# Binding Shewanella GreAB with a minibinder

This site on the Shewanella transcription elongation factor GreAB poses a mixed chemical problem: a binder must cover hydrophobic patches on helices and strands while accommodating the charges around them.

Target: MPTKAQLMQQLQAMLSVQRQTALDAAQVAHNDATNEQSVAETQYDTIGLEAAYLAHGQSQRVADIDAILQQLASLLLRDFSSDDNIALTAIITLEGGMTCWLLPACGGYKLSNDNIIVITPQSPLGKKLDGAMVNDTLDDGRKIISIS

Starting 77-residue binder: SDEDEDEAFIELLEKQIEQLEELLEDLKDNTVQSEAELEEYADVNGDNFAAEAADFAEDMYKLAKRLLRRYRRRRRQ

This is the structural model for those sequences.
Amino acid sequence: MPTKAQLMQQLQAMLSVQRQTALDAAQVAHNDATNEQSVAETQYDTIGLEAAYLAHGQSQRVADIDAILQQLASLLLRDFSSDDNIALTAIITLEGGMTCWLLPACGGYKLSNDNIIVITPQSPLGKKLDGAMVNDTLDDGRKIISIS
Amino acid sequence: SDEDEDEAFIELLEKQIEQLEELLEDLKDNTVQSEAELEEYADVNGDNFAAEAADFAEDMYKLAKRLLRRYRRRRRQ
């Protein structure tokens, strides 16, 4: 099992690649939008308008990723014992073998060769887990087996 | 020159397409893919970041390929 610091590095690396790709895409769209021949052609087709629209979306994507990276960087990665309530940064194993990591963002991401799924406290599963303890049975019948 | 700038841009587009192909494969491997799993695990605060990452990358991939065809056509002139 990788440490929480190693798992966080994996998640941040995934986000950083996505951030860089969005930033590069915004530059590509800008370069096309200012190209003299492309500006002349815009009155006859819509590809320039599509590029401008997607560039706007890319800038928003960069801002969203930056906010998430800042949020993740500020987290204190806690160690949990079976006496603790589940809270942010807990890794939980459920009956049936599912292992998840409770984080404030990035629900649906997979880490550690697909062995750990990120969930948020606002997700349906996260709401069931937040504040629960090892050996509690969730209202869907799954028992909480371990916490770390 | 304009021709040098267009050739540099073609190289940039080719690089970006490669990067997007790699990203799409990485997202396929490193995010839950089914709609049911996304609904269970994803942040319900309007943040479907895993699903949005895949949609974003696919849209940019398609655009980059169309732009590449446009600029290659211009180079042939």

Every structure and outcome here reflects a computational model's view of the interface, not a laboratory measurement. Each variant is made from the baseline, the best design so far, and its mutations carry forward only where stated. Residues belong to the binder unless marked as the target's.

## Helix 3 and the strand-facing segment

Problem: Are aspartate in place of Val44, glutamine in place of Ala53 and lysine in place of both Arg70 and Arg74 expected to enhance or reduce affinity?

Solution: They are expected to do neither. The pose shifts, and Gln53 hydrogen-bonds to target Gln18 and Tyr109. The arginines' salt bridges give way to one between Lys70 and target Glu50, so gains may offset losses.

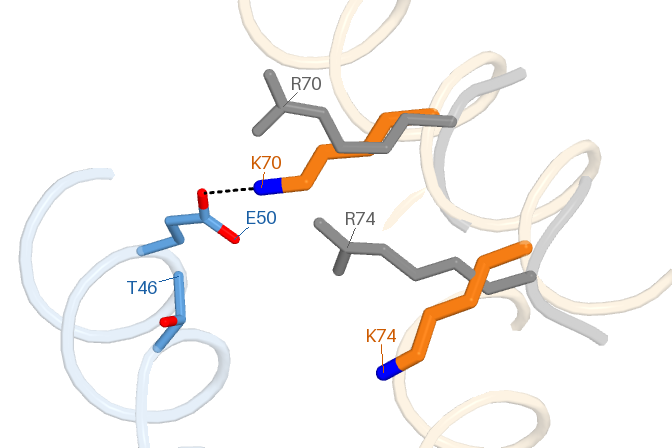
Lysines in place of Arg70 and Arg74 near target Thr46 and Glu50, with the old binder overlaid on the new pose (old side chains gray, new orange, target blue). Dashes in these pictures mark polar contacts in a single prediction; the description keeps to bonds found in a majority of the models.

Problem: What do arginine in place of Glu5 and valine in place of both Thr31 and Tyr41 do to binding?

Solution: They greatly enhance predicted binding and enter the baseline. Val41 in helix 2 keeps target Ile117 and Ile119 but gives up target Met98 and Leu125. Val31 still meets target Tyr109, perhaps benefiting from having no hydroxyl to bury, while Arg5 has no stable partner. These contacts leave the size of the gain unexplained.

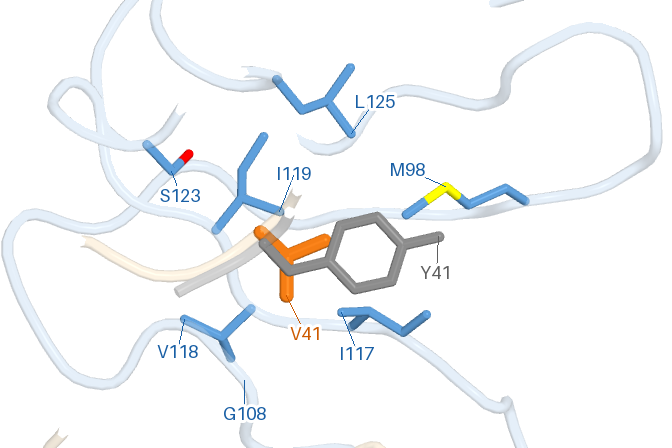
Valine in place of Tyr41, near target Met98, Ile117 and Ile119.

Problem: I need a binder at least as good as the baseline. Do lysine in place of Leu23, valine in place of Phe49, leucine in place of Glu52 and lysine in place of Arg74 deliver one?

Solution: No, predicted binding falls far short. Phe49 in helix 3 nestles among target Leu15, Ile65, Ile68 and Tyr109, a hydrophobic patch that valine seems too small to fill. Lys23 gains a salt bridge to target Asp24, but Arg74's contacts vanish.

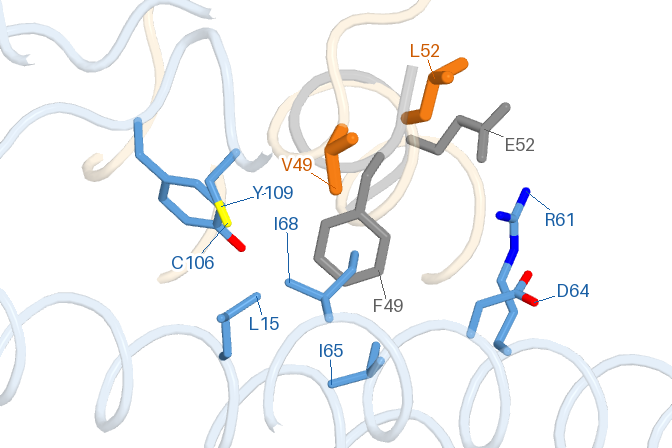
Valine in place of Phe49 and leucine in place of Glu52, near target Arg61 and Ile68.

Problem: Do glutamate in place of Asp4 and tyrosine in place of both Leu12 and Leu63 bring a gain in affinity?

Solution: No, predicted affinity is about unchanged. Tyr63 packs more widely and hydrogen-bonds to target Asp32, but helix 1 loses contacts, possibly cancelling the benefit. Tyr12 retains leucine's contact with target Val28.

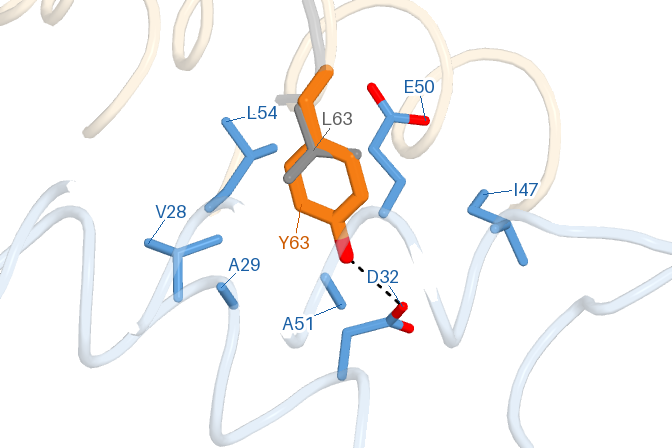
Tyrosine in place of Leu63, near target Asp32 and Leu54.

Problem: Assume threonine in place of Val31, tyrosine in place of Val41, arginine in place of Glu52 and aspartate in place of Phe56. Is binding predicted to drop?

Solution: Yes, it is predicted to drop. Both new charges form salt bridges, but Arg52 approaches the like-charged target Arg61, and Phe56's packing against target Gly57 disappears. Reverting the two valines may also contribute.

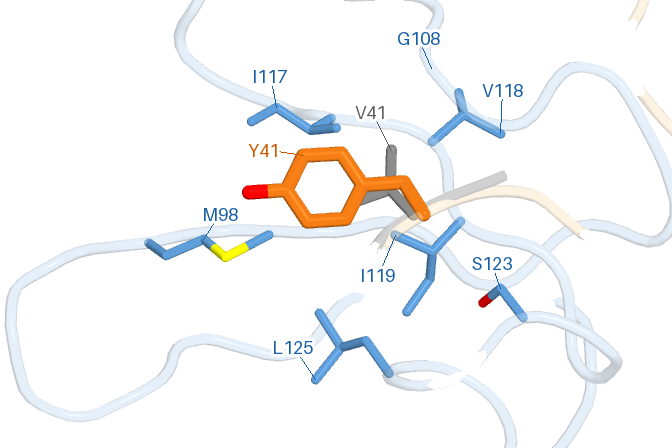
Tyrosine in place of Val41, near target Met98 and Leu125.

## Helix 1 and the target's helices

Problem: What happens to affinity with isoleucine in place of Asp6, phenylalanine in place of Leu23, tyrosine in place of Glu39 and glycine in place of Asp43?

Solution: Predicted affinity rises, and this variant becomes the baseline. In a shifted pose, position 23 trades target Thr21 for target Gln18 and Arg61, Tyr39 rests against target Pro124, and Phe9 moves onto target Ile47 and Ala51. The new rings plausibly help by covering more surface.

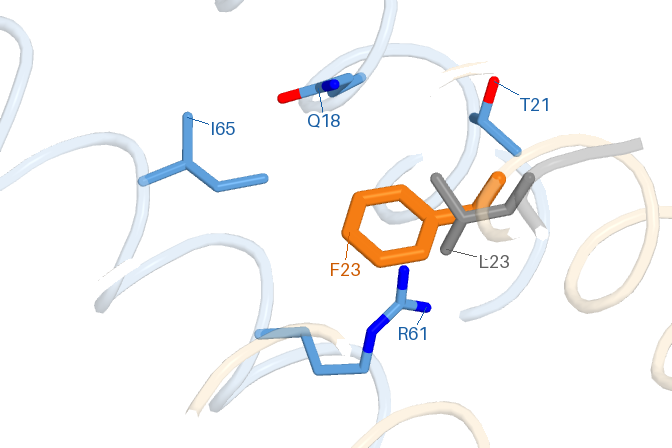
Phenylalanine in place of Leu23, near target Gln18 and Arg61, with the old binder overlaid on the new pose.

Problem: Are tyrosine in place of Leu12, glutamine in place of Asp26 and aspartate in place of Met60 expected to enhance or reduce affinity?

Solution: They are expected to enhance it, and all carry forward. Tyr12 adds a hydrogen bond, impossible for leucine's side chain, to the backbone of target Ala51. Gln26 hydrogen-bonds to target Thr21 instead of target Gln18, and Asp60 exchanges some packing for a salt bridge with target Arg61. The earlier Tyr12 variant shows no gain, so pose or accompanying mutations probably matter.

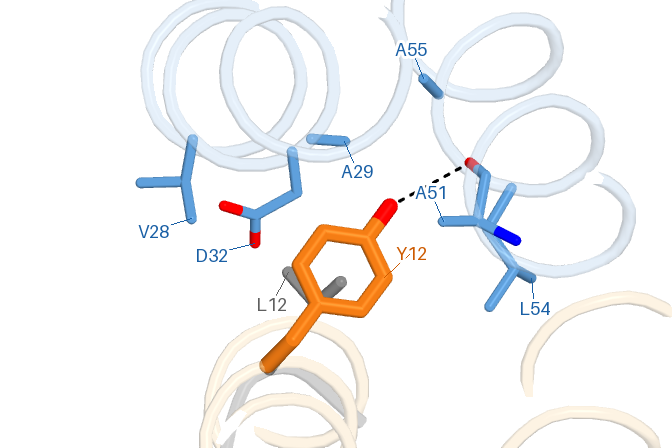
Tyrosine in place of Leu12, near target Val28, Ala51 and Leu54.

Problem: Explain what glutamate in place of Arg5, phenylalanine in place of Val32 and asparagine in place of Val41 do to binding.

Solution: They impair predicted binding. Arg5 by now pairs with target Asp45, which glutamate probably repels. Asn41 sets a polar amide against hydrophobic target Ile117 and Ile119, another likely cost. Phe32 preserves the backbone hydrogen bond to target Gly108.

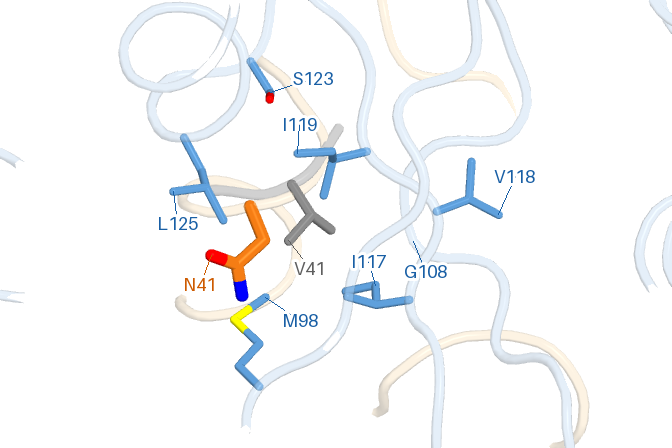
Asparagine in place of Val41, near target Ile117 and Ile119.

Problem: Does a variant with alanine in place of Asp2, tryptophan in place of Gln26 and glutamate in place of Asp47 at least match the baseline?

Solution: No, it is predicted to fall far short. Trp26 reaches target Met14 and Tyr109 but forfeits the hydrogen bond to target Thr21. Nearby Glu22 and Phe23 lose packing, suggesting that the bulky ring unseats this stretch of helix.

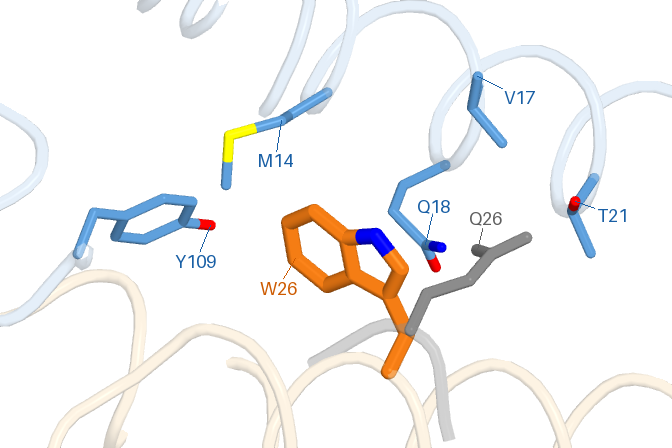
Tryptophan in place of Gln26, near target Met14, Thr21 and Tyr109.

## Aromatic contacts and their surroundings

Problem: Do glutamate in place of Asp2, alanine in place of Gln26, tyrosine in place of Phe49 and leucine in place of Phe56 improve affinity?

Solution: No, computed affinity is about the same. Tyr49 retains target Ile68 and Tyr109, though not target Asp64 and Ile65, so a similar ring apparently suffices. Ala26 still touches target Gln18, which suggests that glutamine's hydrogen bond is dispensable.

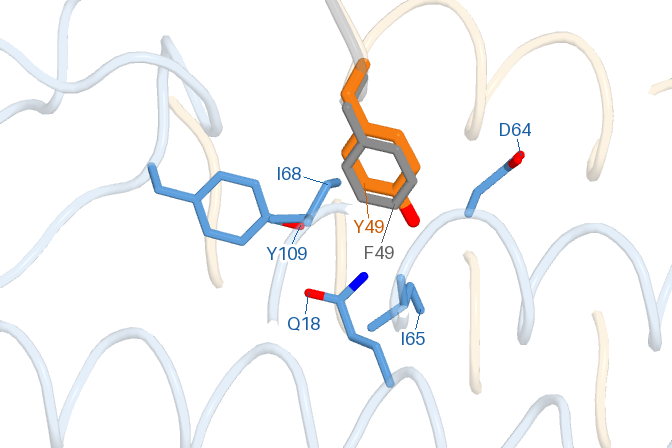
Tyrosine in place of Phe49, near target Ile68 and Tyr109.

Problem: Assume glutamine in place of both Phe9 and Tyr39, and leucine in place of Ala57. Is binding predicted to drop?

Solution: Yes, a drop is predicted. Phe9 covers target Ile47 and Ala51, and Tyr39 covers target Pro124, whereas the glutamines only graze the surface. The lost nonpolar packing probably outweighs Leu57's firmer contact with target Arg61.

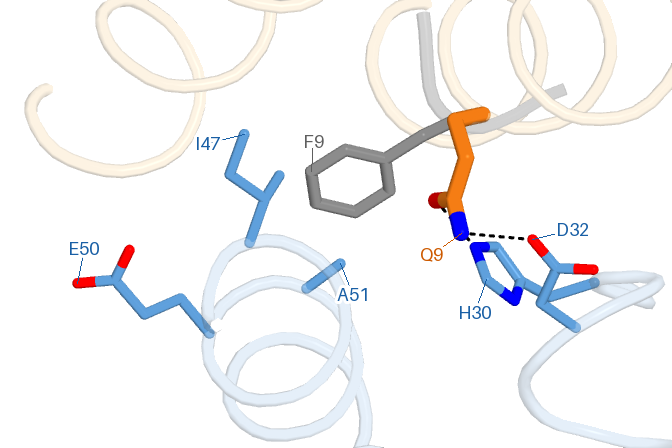
Glutamine in place of Phe9, near target Ile47 and Ala51.

Problem: What happens to affinity with alanine in place of Arg5, tyrosine in place of Val41, glutamate in place of Phe56 and leucine in place of Arg75?

Solution: Modelled affinity holds steady. Arg5's salt bridge disappears, while Tyr41 adds packing against target Met98, Gly108 and Leu125, perhaps compensating. Valine therefore seems not to be essential here.

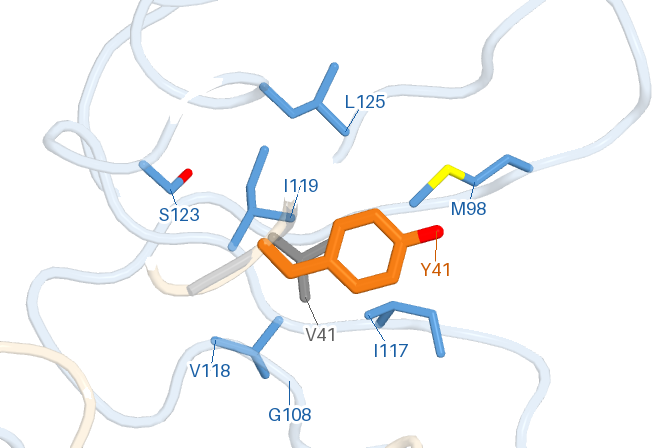
Tyrosine in place of Val41, near target Met98, Gly108 and Leu125.

Problem: Are histidine in place of Glu22, asparagine in place of Asp29, glutamine in place of Leu38 and arginine in place of Leu63 expected to enhance or reduce affinity?

Solution: Neither effect is expected. Arg63 keeps leucine's contact with target Tyr53 and pairs with target Glu50, while His22 loosens from target Thr21. Positions 29 and 38 scarcely engage the target, which may explain their tolerance.

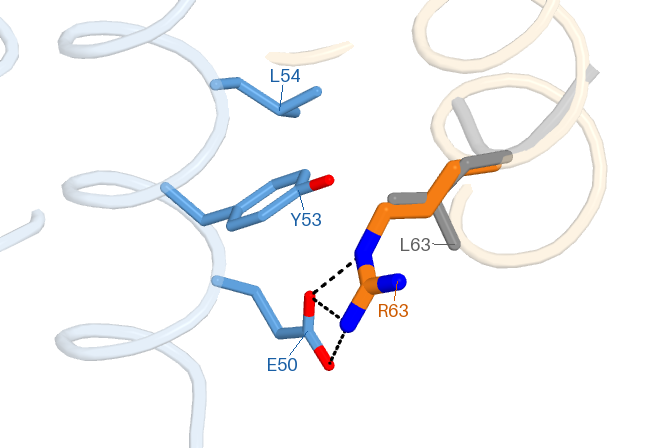
Arginine in place of Leu63, near target Glu50 and Tyr53.

## Helix 2 and the middle of helix 1

Problem: What do methionine in place of Gln16, lysine in place of Glu37 and proline in place of Glu40 do to binding?

Solution: They impair predicted binding. Methionine cannot reproduce Gln16's hydrogen bonds to target Ala25 and Gln58. Proline, lacking both charge and a backbone NH, loses Glu40's salt bridge to target Lys128 and its backbone bonds to target Ser123 and Leu125. Either mutation could be responsible.

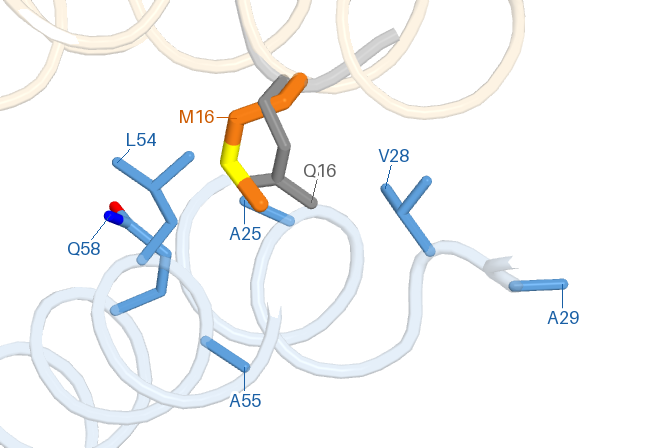
Methionine in place of Gln16, near target Ala25 and Gln58.

Problem: I need to equal the baseline or better. Do glutamine in place of both Glu22 and Ala42, and phenylalanine in place of Ala64, clear that bar?

Solution: No, predicted binding is far weaker. Gln42 adds a hydrogen bond to target Gly107, and Phe64 settles against target Leu54. However, Glu40 loses its bonds to target Ser123 and Lys128, and Val41 its bond to target Thr120. The longer side chain at 42 may displace helix 2.

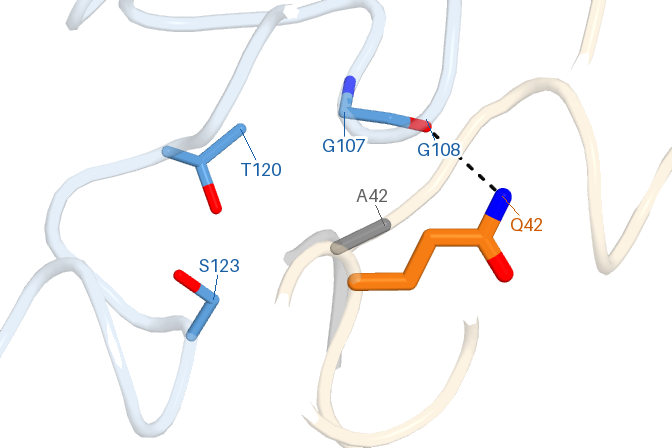
Glutamine in place of Ala42, near target Gly107 and Thr120.

Problem: Do tryptophan in place of Phe23, glutamine in place of Asn48 and leucine in place of Phe49 bring a gain in affinity?

Solution: No, they reduce predicted affinity. Trp23 keeps the same partners and position 48 remains peripheral, but Leu49 loses target Asp64 and Tyr109. As with valine there, the missing ring is a plausible cause.

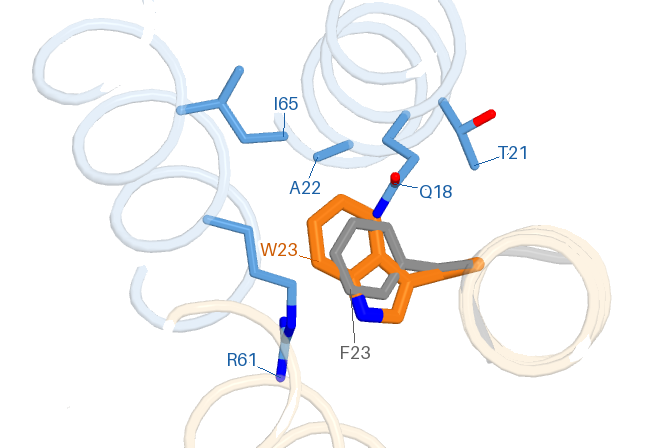
Tryptophan in place of Phe23, near target Gln18, Arg61 and Ile65.

## The whole interface

The best design comes from the seventh variant and is predicted to bind far better than the start. It carries Arg5, Ile6, Tyr12, Phe23, Gln26, Val31, Tyr39, Val41, Gly43 and Asp60.

Final sequence: SDEDRIEAFIEYLEKQIEQLEEFLEQLKDNVVQSEAELYEVAGVNGDNFAAEAADFAEDDYKLAKRLLRRYRRRRRQ

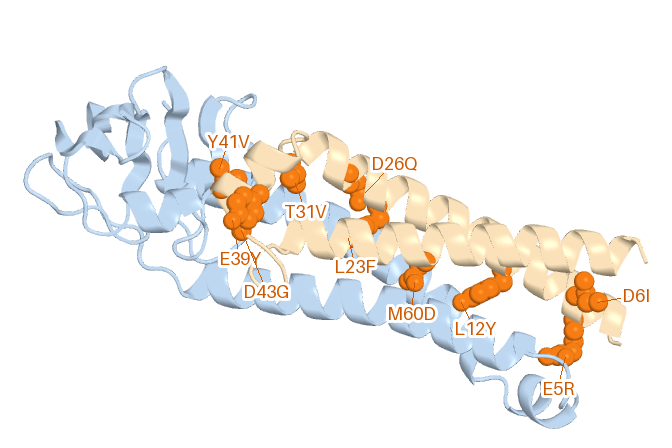
The final complex, with the target pale blue, the binder pale orange and mutated side chains as orange spheres.

Because mutations come in groups, each position's preference is an inference. Along the target's helices, the predictions favor aromatic rings at binder positions 9, 23 and 49, hydrogen bonding from Tyr12 and Gln16, and complementary charges such as Arg5 and Asp60. Against the target's strands and adjoining loop, they favor valine at 31, a ring at 39, valine or tyrosine at 41, and intact backbone hydrogen bonds from positions 30, 32, 40 and 41. Position 63 appears tolerant.

The predictions disfavor tryptophan at 26, proline at 40, asparagine at 41, glutamine at 42, aliphatic side chains at 49 and a negative charge facing target Asp45. Above all, they favor side chains that add contact without disturbing the bonds their neighbors already make.